Redesigning a helical minibinder against the basic and aromatic surface of dUTPase

A binder for this face of dUTPase must satisfy two kinds of chemistry at once. Part of the surface is crowded with arginine and lysine, whose positive charges call for acidic partners. Close by lies a greasier strip built around a tyrosine and several leucines, where a charged side chain would have to give up water for little return. Between the two, a short loop leaves parts of the target's backbone open to hydrogen bonding. The target, an enzyme that breaks down dUTP and so helps keep uracil out of DNA, has this sequence:

Target, dUTPase: MADMILTRELFRHMCEEQEKLDKHIYESRDVKEPSLKGLDIGYTSEANEAVKELKKDWKWWTTKERDRERFIAELADCFHFVASMANKTRTVGYCYLAIELEYKKVSRLASEHYPDEDLIYKAVKGTVQESIASLIAIAEVLGATTDEIMTAFEESLEKNYTRMASGY

The binder is a minibinder of 88 residues, and its starting sequence is:

Starting design: SKEDIKEDVDKFLEGDESVDSFSEEQKAMIKAVISFIKSNFNEAEIREAKKSVMKQLKEDFGDDEDSIDAKMMRFLLELLEKLLEESE

Backbone model:
Amino acid sequence: MADMILTRELFRHMCEEQEKLDKHIYESRDVKEPSLKGLDIGYTSEANEAVKELKKDWKWWTTKERDRERFIAELADCFHFVASMANKTRTVGYCYLAIELEYKKVSRLASEHYPDEDLIYKAVKGTVQESIASLIAIAEVLGATTDEIMTAFEESLEKNYTRMASGY
Amino acid sequence: SKEDIKEDVDKFLEGDESVDSFSEEQKAMIKAVISFIKSNFNEAEIREAKKSVMKQLKEDFGDDEDSIDAKMMRFLLELLEKLLEESE
């Protein structure tokens, strides 16, 4: 089976850091923990933002080129919600396994040179696991590396902590 | 059909005592993965999935079944084995 750029160790790291951030948010803002539906809505919003950055790869009305760096940033935002869901259900290991299994099937839609329309469609219309697996496959078509995903996630974490410190 | 798949998984879930410890959300997560596999994987792919689950169980937990994570993965493994038996 193909090895995806989201390694088991990276996903565990994401979940550990997300748990710290989530606890900090709930304690410092005196807000209720979100439901799984709320996390799914948040995930879906970020997944759509990621797909929008593919530009002419699926938008027939534009000539604008994809924004690879913006896509990777939006994908990192998707991982925050996936990690929160995994933490909330206490299923970090199971969630990674589910993503890996979905990835092995959906990655067959990937082209060497461009994200296939069917892959983009699954990223928007699939379950969370099918969607994130499809987004990972798209990132790989764009040449993203594990290090780039990790860096984007760390940058997004820093922004989230900064927004809390400023009262955002 | 999706309803046929749901009925099959519900039957499997009811036949295992470890399922009593799963939340409704955790049961739904199991149903989602097995439904995806049943709809999309051939026998060879199911065998590879089984190997992946066994490898992750060994690497993450060894033989220990204490966590909900391990229990869910072992239950998934059992469901994969039953799918292979049905495909004979």

On the target, the basic residues are Arg8, Arg12, Arg90, Lys104, Lys105 and Arg108, the greasy strip includes Tyr94 and Leu97, and the loop is formed by Arg90 and Thr91. Three binder helices, numbered 2, 3 and 4, face this site. Every structure here, and every gain, loss or lack of change in binding, is a computed estimate and not a laboratory measurement. Each design changes the parent, meaning the best design so far, which at first is the starting design.

The first design carries E45Y, at the start of the binder's helix 3. It is predicted to weaken binding severely, so the parent stays as it is. In the parent, Glu45 forms salt bridges with the target's Lys105 and Arg108; Tyr45 instead packs against Lys104. Binder residues Asn40 and Phe41 also lose their contacts with Lys105. The likely reason is charge: tyrosine is neutral and cannot replace a carboxylate between two basic residues.

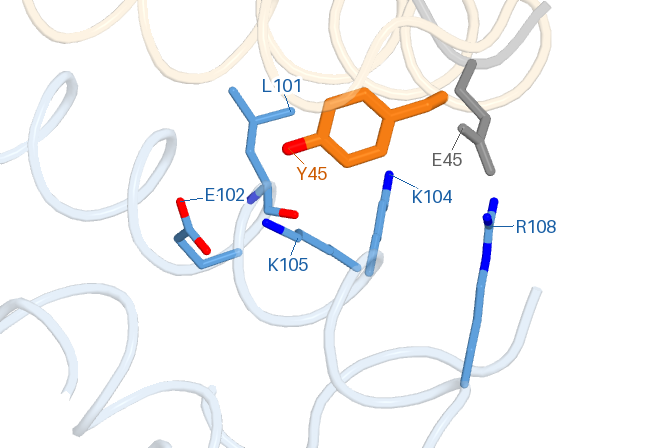
E45Y in close-up, with the old side chain in gray, the new one in orange and target residues Leu101, Glu102, Lys104, Lys105 and Arg108 in blue. These views use one predicted model apiece and draw its polar contacts as dashes; some don't hold up in repeat predictions, and the text doesn't count them.

The next mutation is V33T, in the middle of the binder's helix 2. This design is predicted to strengthen binding and becomes the new parent. Val33 packs on the target's Tyr94 and Ala98, whereas Thr33 hydrogen-bonds to Tyr94 and Gln129. The exchange has costs, since Met29 loses a backbone hydrogen bond to Tyr94 and Gln56 loses one to the backbone of Gly93. A plausible reading is that a small polar side chain suits the polar groups within reach here better than a purely greasy one.

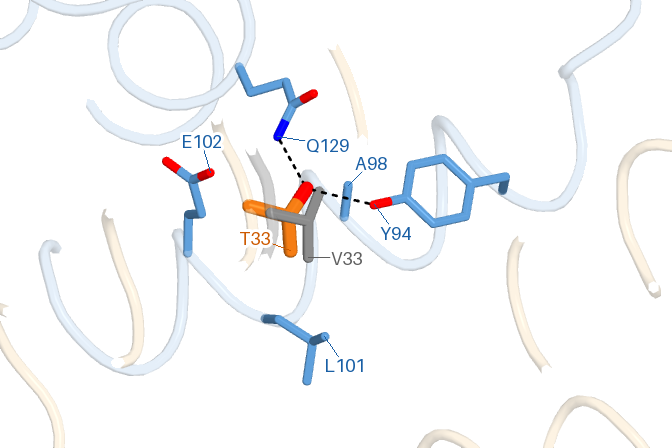
V33T in close-up, with target residues Tyr94, Ala98, Leu101, Glu102 and Gln129.

F75L alters a residue on helix 4. Binding is predicted to be essentially unchanged, and the parent is kept. Neither Phe75 nor Leu75 has a lasting contact with the target, which fits the flat result: one greasy side chain replaces another away from the interface.

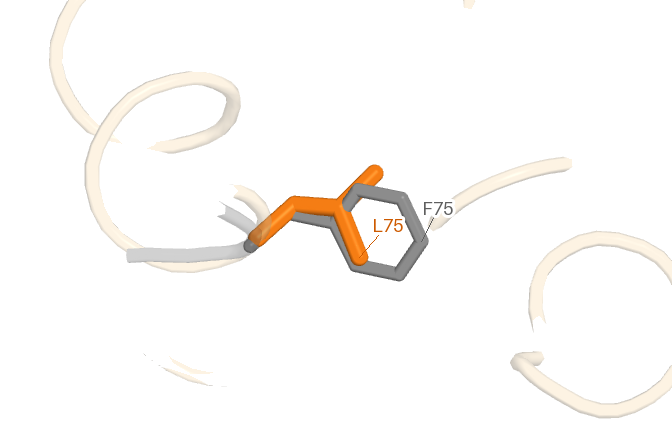
F75L in close-up, where no target residue is close enough to be drawn.

M29N returns to helix 2, one turn before Thr33. It is predicted to weaken binding severely and is not carried forward. Met29 packs on the target's Thr89, Thr91 and Tyr94, while Asn29 keeps only a marginal contact with Tyr94. Asparagine is shorter and more polar than methionine, and probably cannot recover that packing.

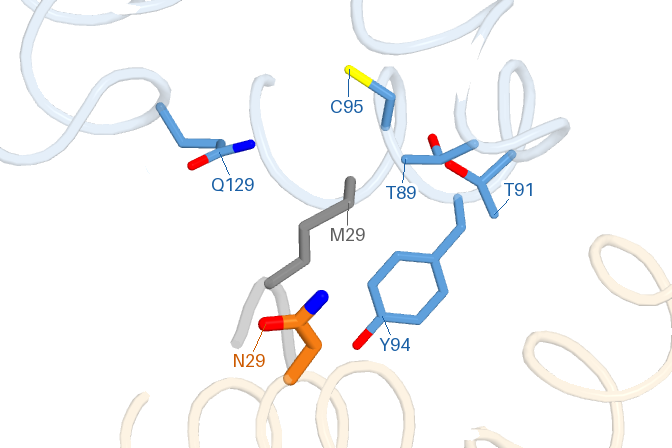
M29N in close-up, with target residues Thr89, Thr91, Tyr94, Cys95 and Gln129.

E25L sits near the beginning of helix 2. Here too the prediction is a severe weakening, and the parent remains in place. Glu25 packs on the target's Leu36, yet Leu25 makes only slight contact with Leu36 and Thr89. Elsewhere, Thr33 loses its hydrogen bond to Gln129 and Asn40 its backbone hydrogen bond to Lys105, although Phe41, Ser52 and Leu76 gain contacts. A greasy residue beside a leucine might look favorable, and these mixed changes do not explain so large a loss.

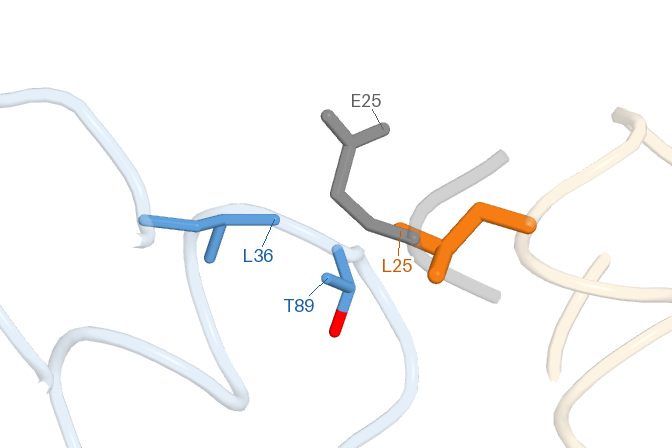
E25L in close-up, with target residues Leu36 and Thr89.

With E59Y, the change falls on helix 3. Predicted binding stays about level, so the parent does not change. Glu59 forms a salt bridge with the target's Arg8, and Tyr59 has no steady contact at all. The loss may be tolerated because the neighboring Asp60 on the binder still pairs with Arg8 and Arg12.

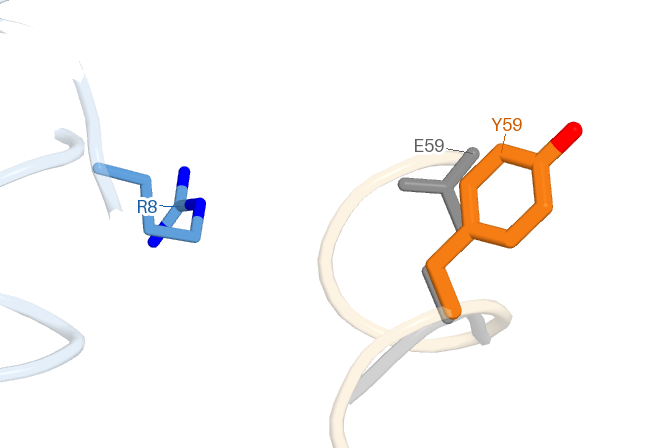
E59Y in close-up, with target residue Arg8.

M72F replaces one greasy side chain with another on helix 4. The design is nevertheless predicted to bind far more weakly, and it is set aside. Both Met72 and Phe72 pack on the target's Thr91 and Tyr94. Around them, Ile30 loses its packing on Tyr94 and Thr33 its hydrogen bond to Gln129, while Glu48 gains a salt bridge with Lys104. Perhaps the stiffer aromatic ring fits less easily than flexible methionine, but the contacts alone do not settle the matter.

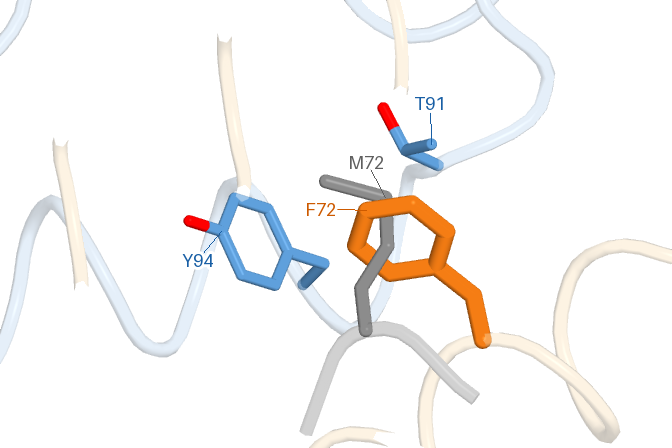
M72F in close-up, with target residues Thr91 and Tyr94.

Q26Y is on helix 2, beside Glu25. It is predicted to strengthen binding, and the design carrying it becomes the parent. Gln26 makes a hydrogen bond to the backbone of the target's Thr89. Tyr26 keeps that bond, adds another to Arg90, and packs on Thr89 and Thr91. Met29 regains its backbone hydrogen bond to Tyr94, while Thr33 keeps its bond to Tyr94 but loses the one to Gln129. Glu25 also lets go of Leu36, so that contact is not essential to a good prediction. Tyrosine probably helps by combining a large aromatic surface with the ability to hydrogen-bond.

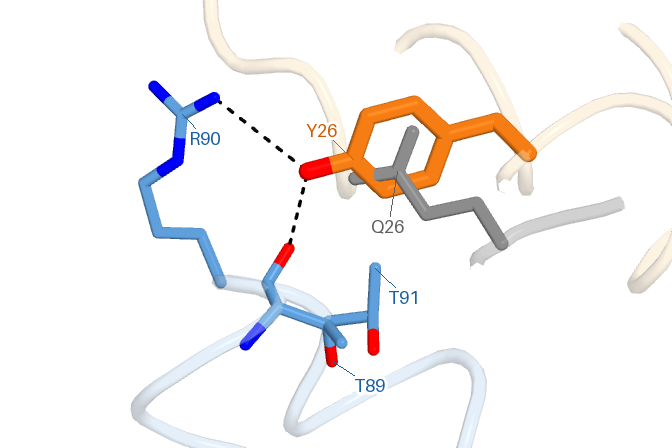
Q26Y in close-up, with target residues Thr89, Arg90 and Thr91.

M73D places an acid on helix 4. Binding is predicted to weaken severely, and the parent is retained. Met73 packs on the target's Tyr94 and Leu97; for Asp73 the modelling yields no dependable bound arrangement, so there are no new contacts to compare. A small charged side chain is likely a poor substitute for methionine against these greasy neighbors.

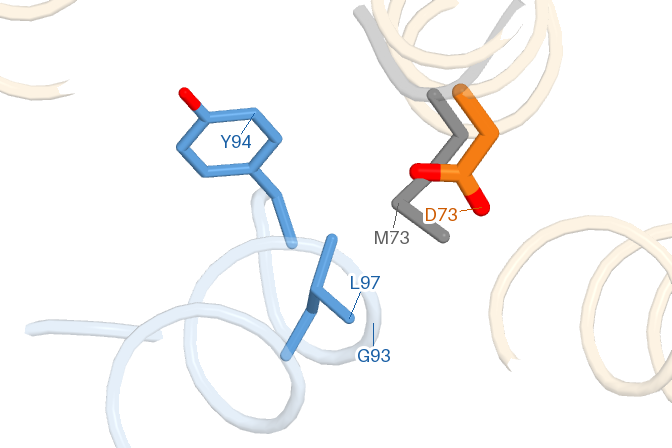
M73D in close-up, with the variant laid onto the earlier design's pose and target residues Gly93, Tyr94 and Leu97.

I68V trims a side chain at the start of helix 4. The predicted effect on binding is negligible, and the parent stands. Both Ile68 and Val68 pack on the target's Arg90. The two side chains are similar in shape and greasiness, which probably accounts for the tolerance.

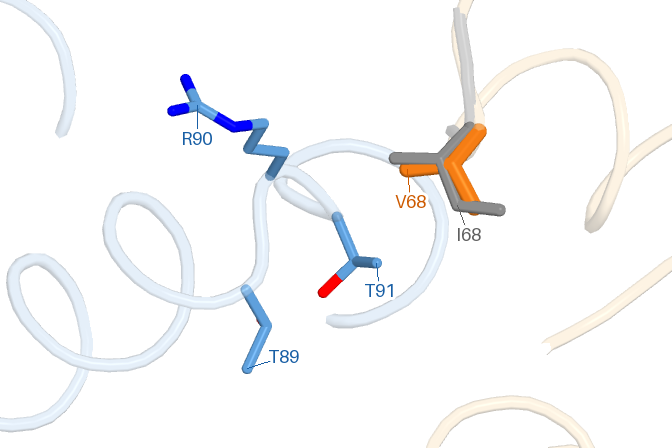
I68V in close-up, with target residues Thr89, Arg90 and Thr91.

L76R introduces a positive charge on helix 4. This is predicted to weaken binding severely, leaving the parent unchanged. Leu76 packs on the target's Tyr94 and Leu97, but with Arg76 the model offers no trustworthy placement of the binder. A long charged side chain is probably unwelcome in this greasy contact, on a target already rich in positive charge.

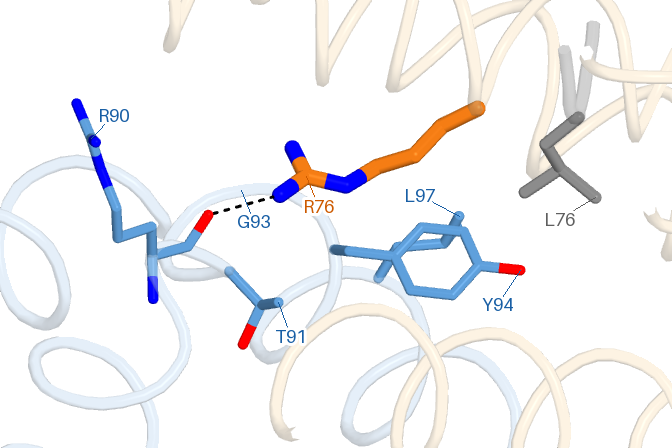
L76R in close-up, with target residues Arg90, Thr91, Gly93, Tyr94 and Leu97.

D69V removes an acid from helix 4. The result is another severe predicted weakening, and the mutation is not kept. Asp69 hydrogen-bonds to the backbone of the target's Val92, Gly93 and Tyr94 and packs on Thr91 and Gly93. No reliable pose emerges for Val69. The inference is simple: valine's side chain cannot form hydrogen bonds, so it cannot replace that network.

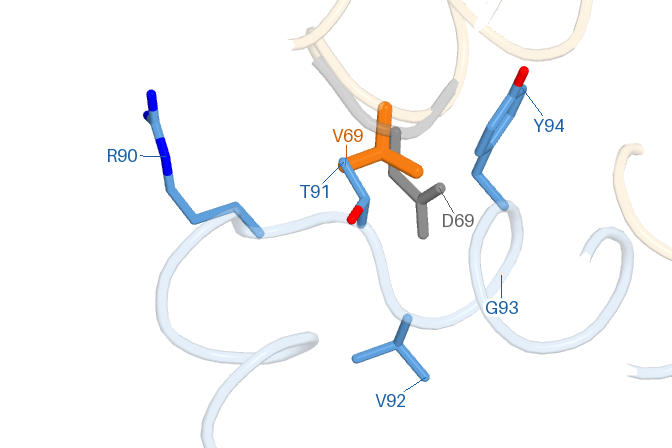
D69V in close-up, with the variant laid onto the earlier design's pose and target residues Arg90, Thr91, Val92, Gly93 and Tyr94.

I30A shortens a side chain on helix 2, next to Met29. It is predicted to weaken binding severely, and the parent is kept. Both Ile30 and Ala30 only graze the target's Tyr94, so the direct contact explains little. Gln56 does lose its hydrogen bond and packing at Gly93, though Glu25 and Asn40 gain contacts. The lost bulk may matter in some way that the contacts do not show.

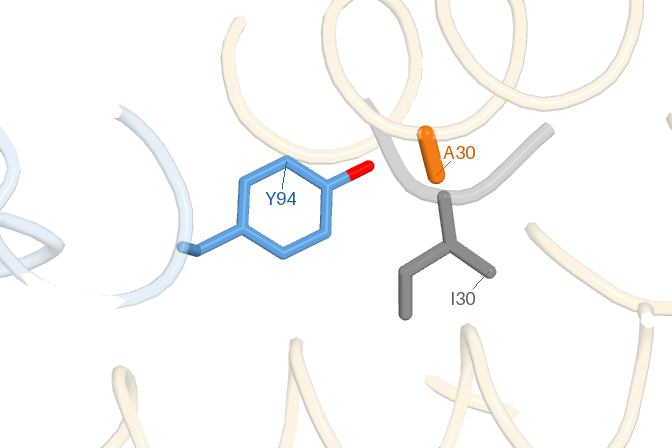
I30A in close-up, with target residue Tyr94.

N40T lies near the end of helix 2. Predicted binding is practically the same, and the parent carries on. Asn40 and Thr40 both pack on the target's Lys105, and Glu48 gains a salt bridge with Lys104. Two modest polar side chains appear interchangeable here.

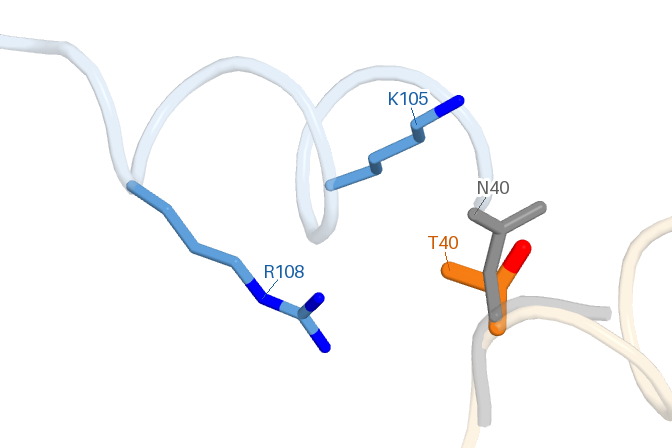
N40T in close-up, with target residues Lys105 and Arg108.

I30T tests a different side chain in place of Ile30. Once more the prediction is a severe weakening, and the parent is unchanged. Thr30, like Ile30, barely reaches Tyr94, and the only other loss of attraction is Asp60's packing on Arg12. Threonine, like alanine, is smaller and less greasy than isoleucine, so the position may need that greasy bulk, but the contacts do not reveal why.

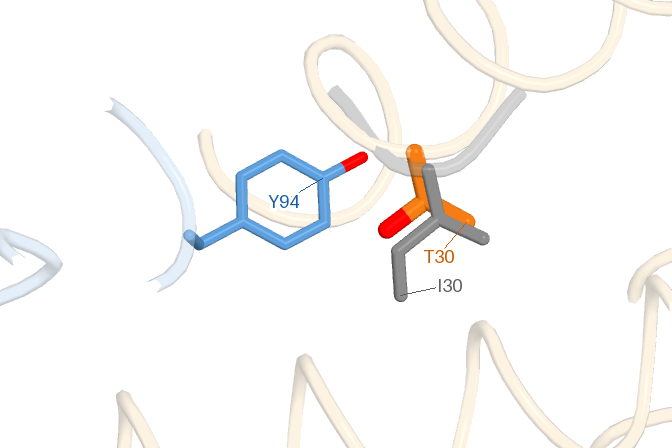
I30T in close-up, with target residue Tyr94.

The best design overall is therefore the starting design with V33T/Q26Y. It is predicted to bind much more strongly than the start, with a confidently modelled interface.

Final design: SKEDIKEDVDKFLEGDESVDSFSEEYKAMIKATISFIKSNFNEAEIREAKKSVMKQLKEDFGDDEDSIDAKMMRFLLELLEKLLEESE

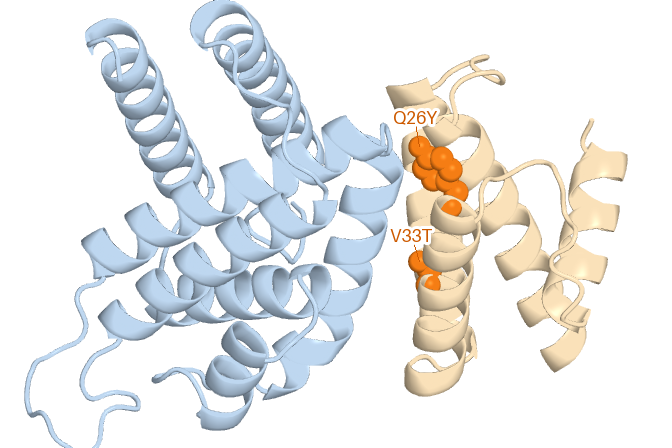
The whole final complex, with the target in pale blue, the binder in pale orange and the side chains that differ from the start as orange spheres.

What this target wants, as far as the predictions show, is a binder that matches each patch with its own chemistry. Around Tyr94 and Leu97 they favor greasy side chains at positions 73 and 76, where an acid and an arginine respectively fare badly. Methionine is favored at 29 over asparagine and at 72 over phenylalanine, so greasiness alone is not enough at 72. Position 33, also facing Tyr94, is an exception that favors threonine over valine. Near the loop, tyrosine at 26 combines packing with hydrogen bonds, and Asp69 supplies side-chain hydrogen bonds to exposed backbone that valine cannot. Toward the basic end, Glu45 is worth keeping opposite Arg108, whereas Glu59 appears dispensable while Asp60, itself never varied, still pairs with Arg8 and Arg12. Positions 40, 68 and 75 tolerate the similar replacements tried. Isoleucine at 30 and glutamate at 25 are best left alone, even though their contacts do not explain why. The predictions thus advise against putting charge into the greasy strip, removing the acids at 45 and 69, or assuming that a residue with little visible contact is free to change.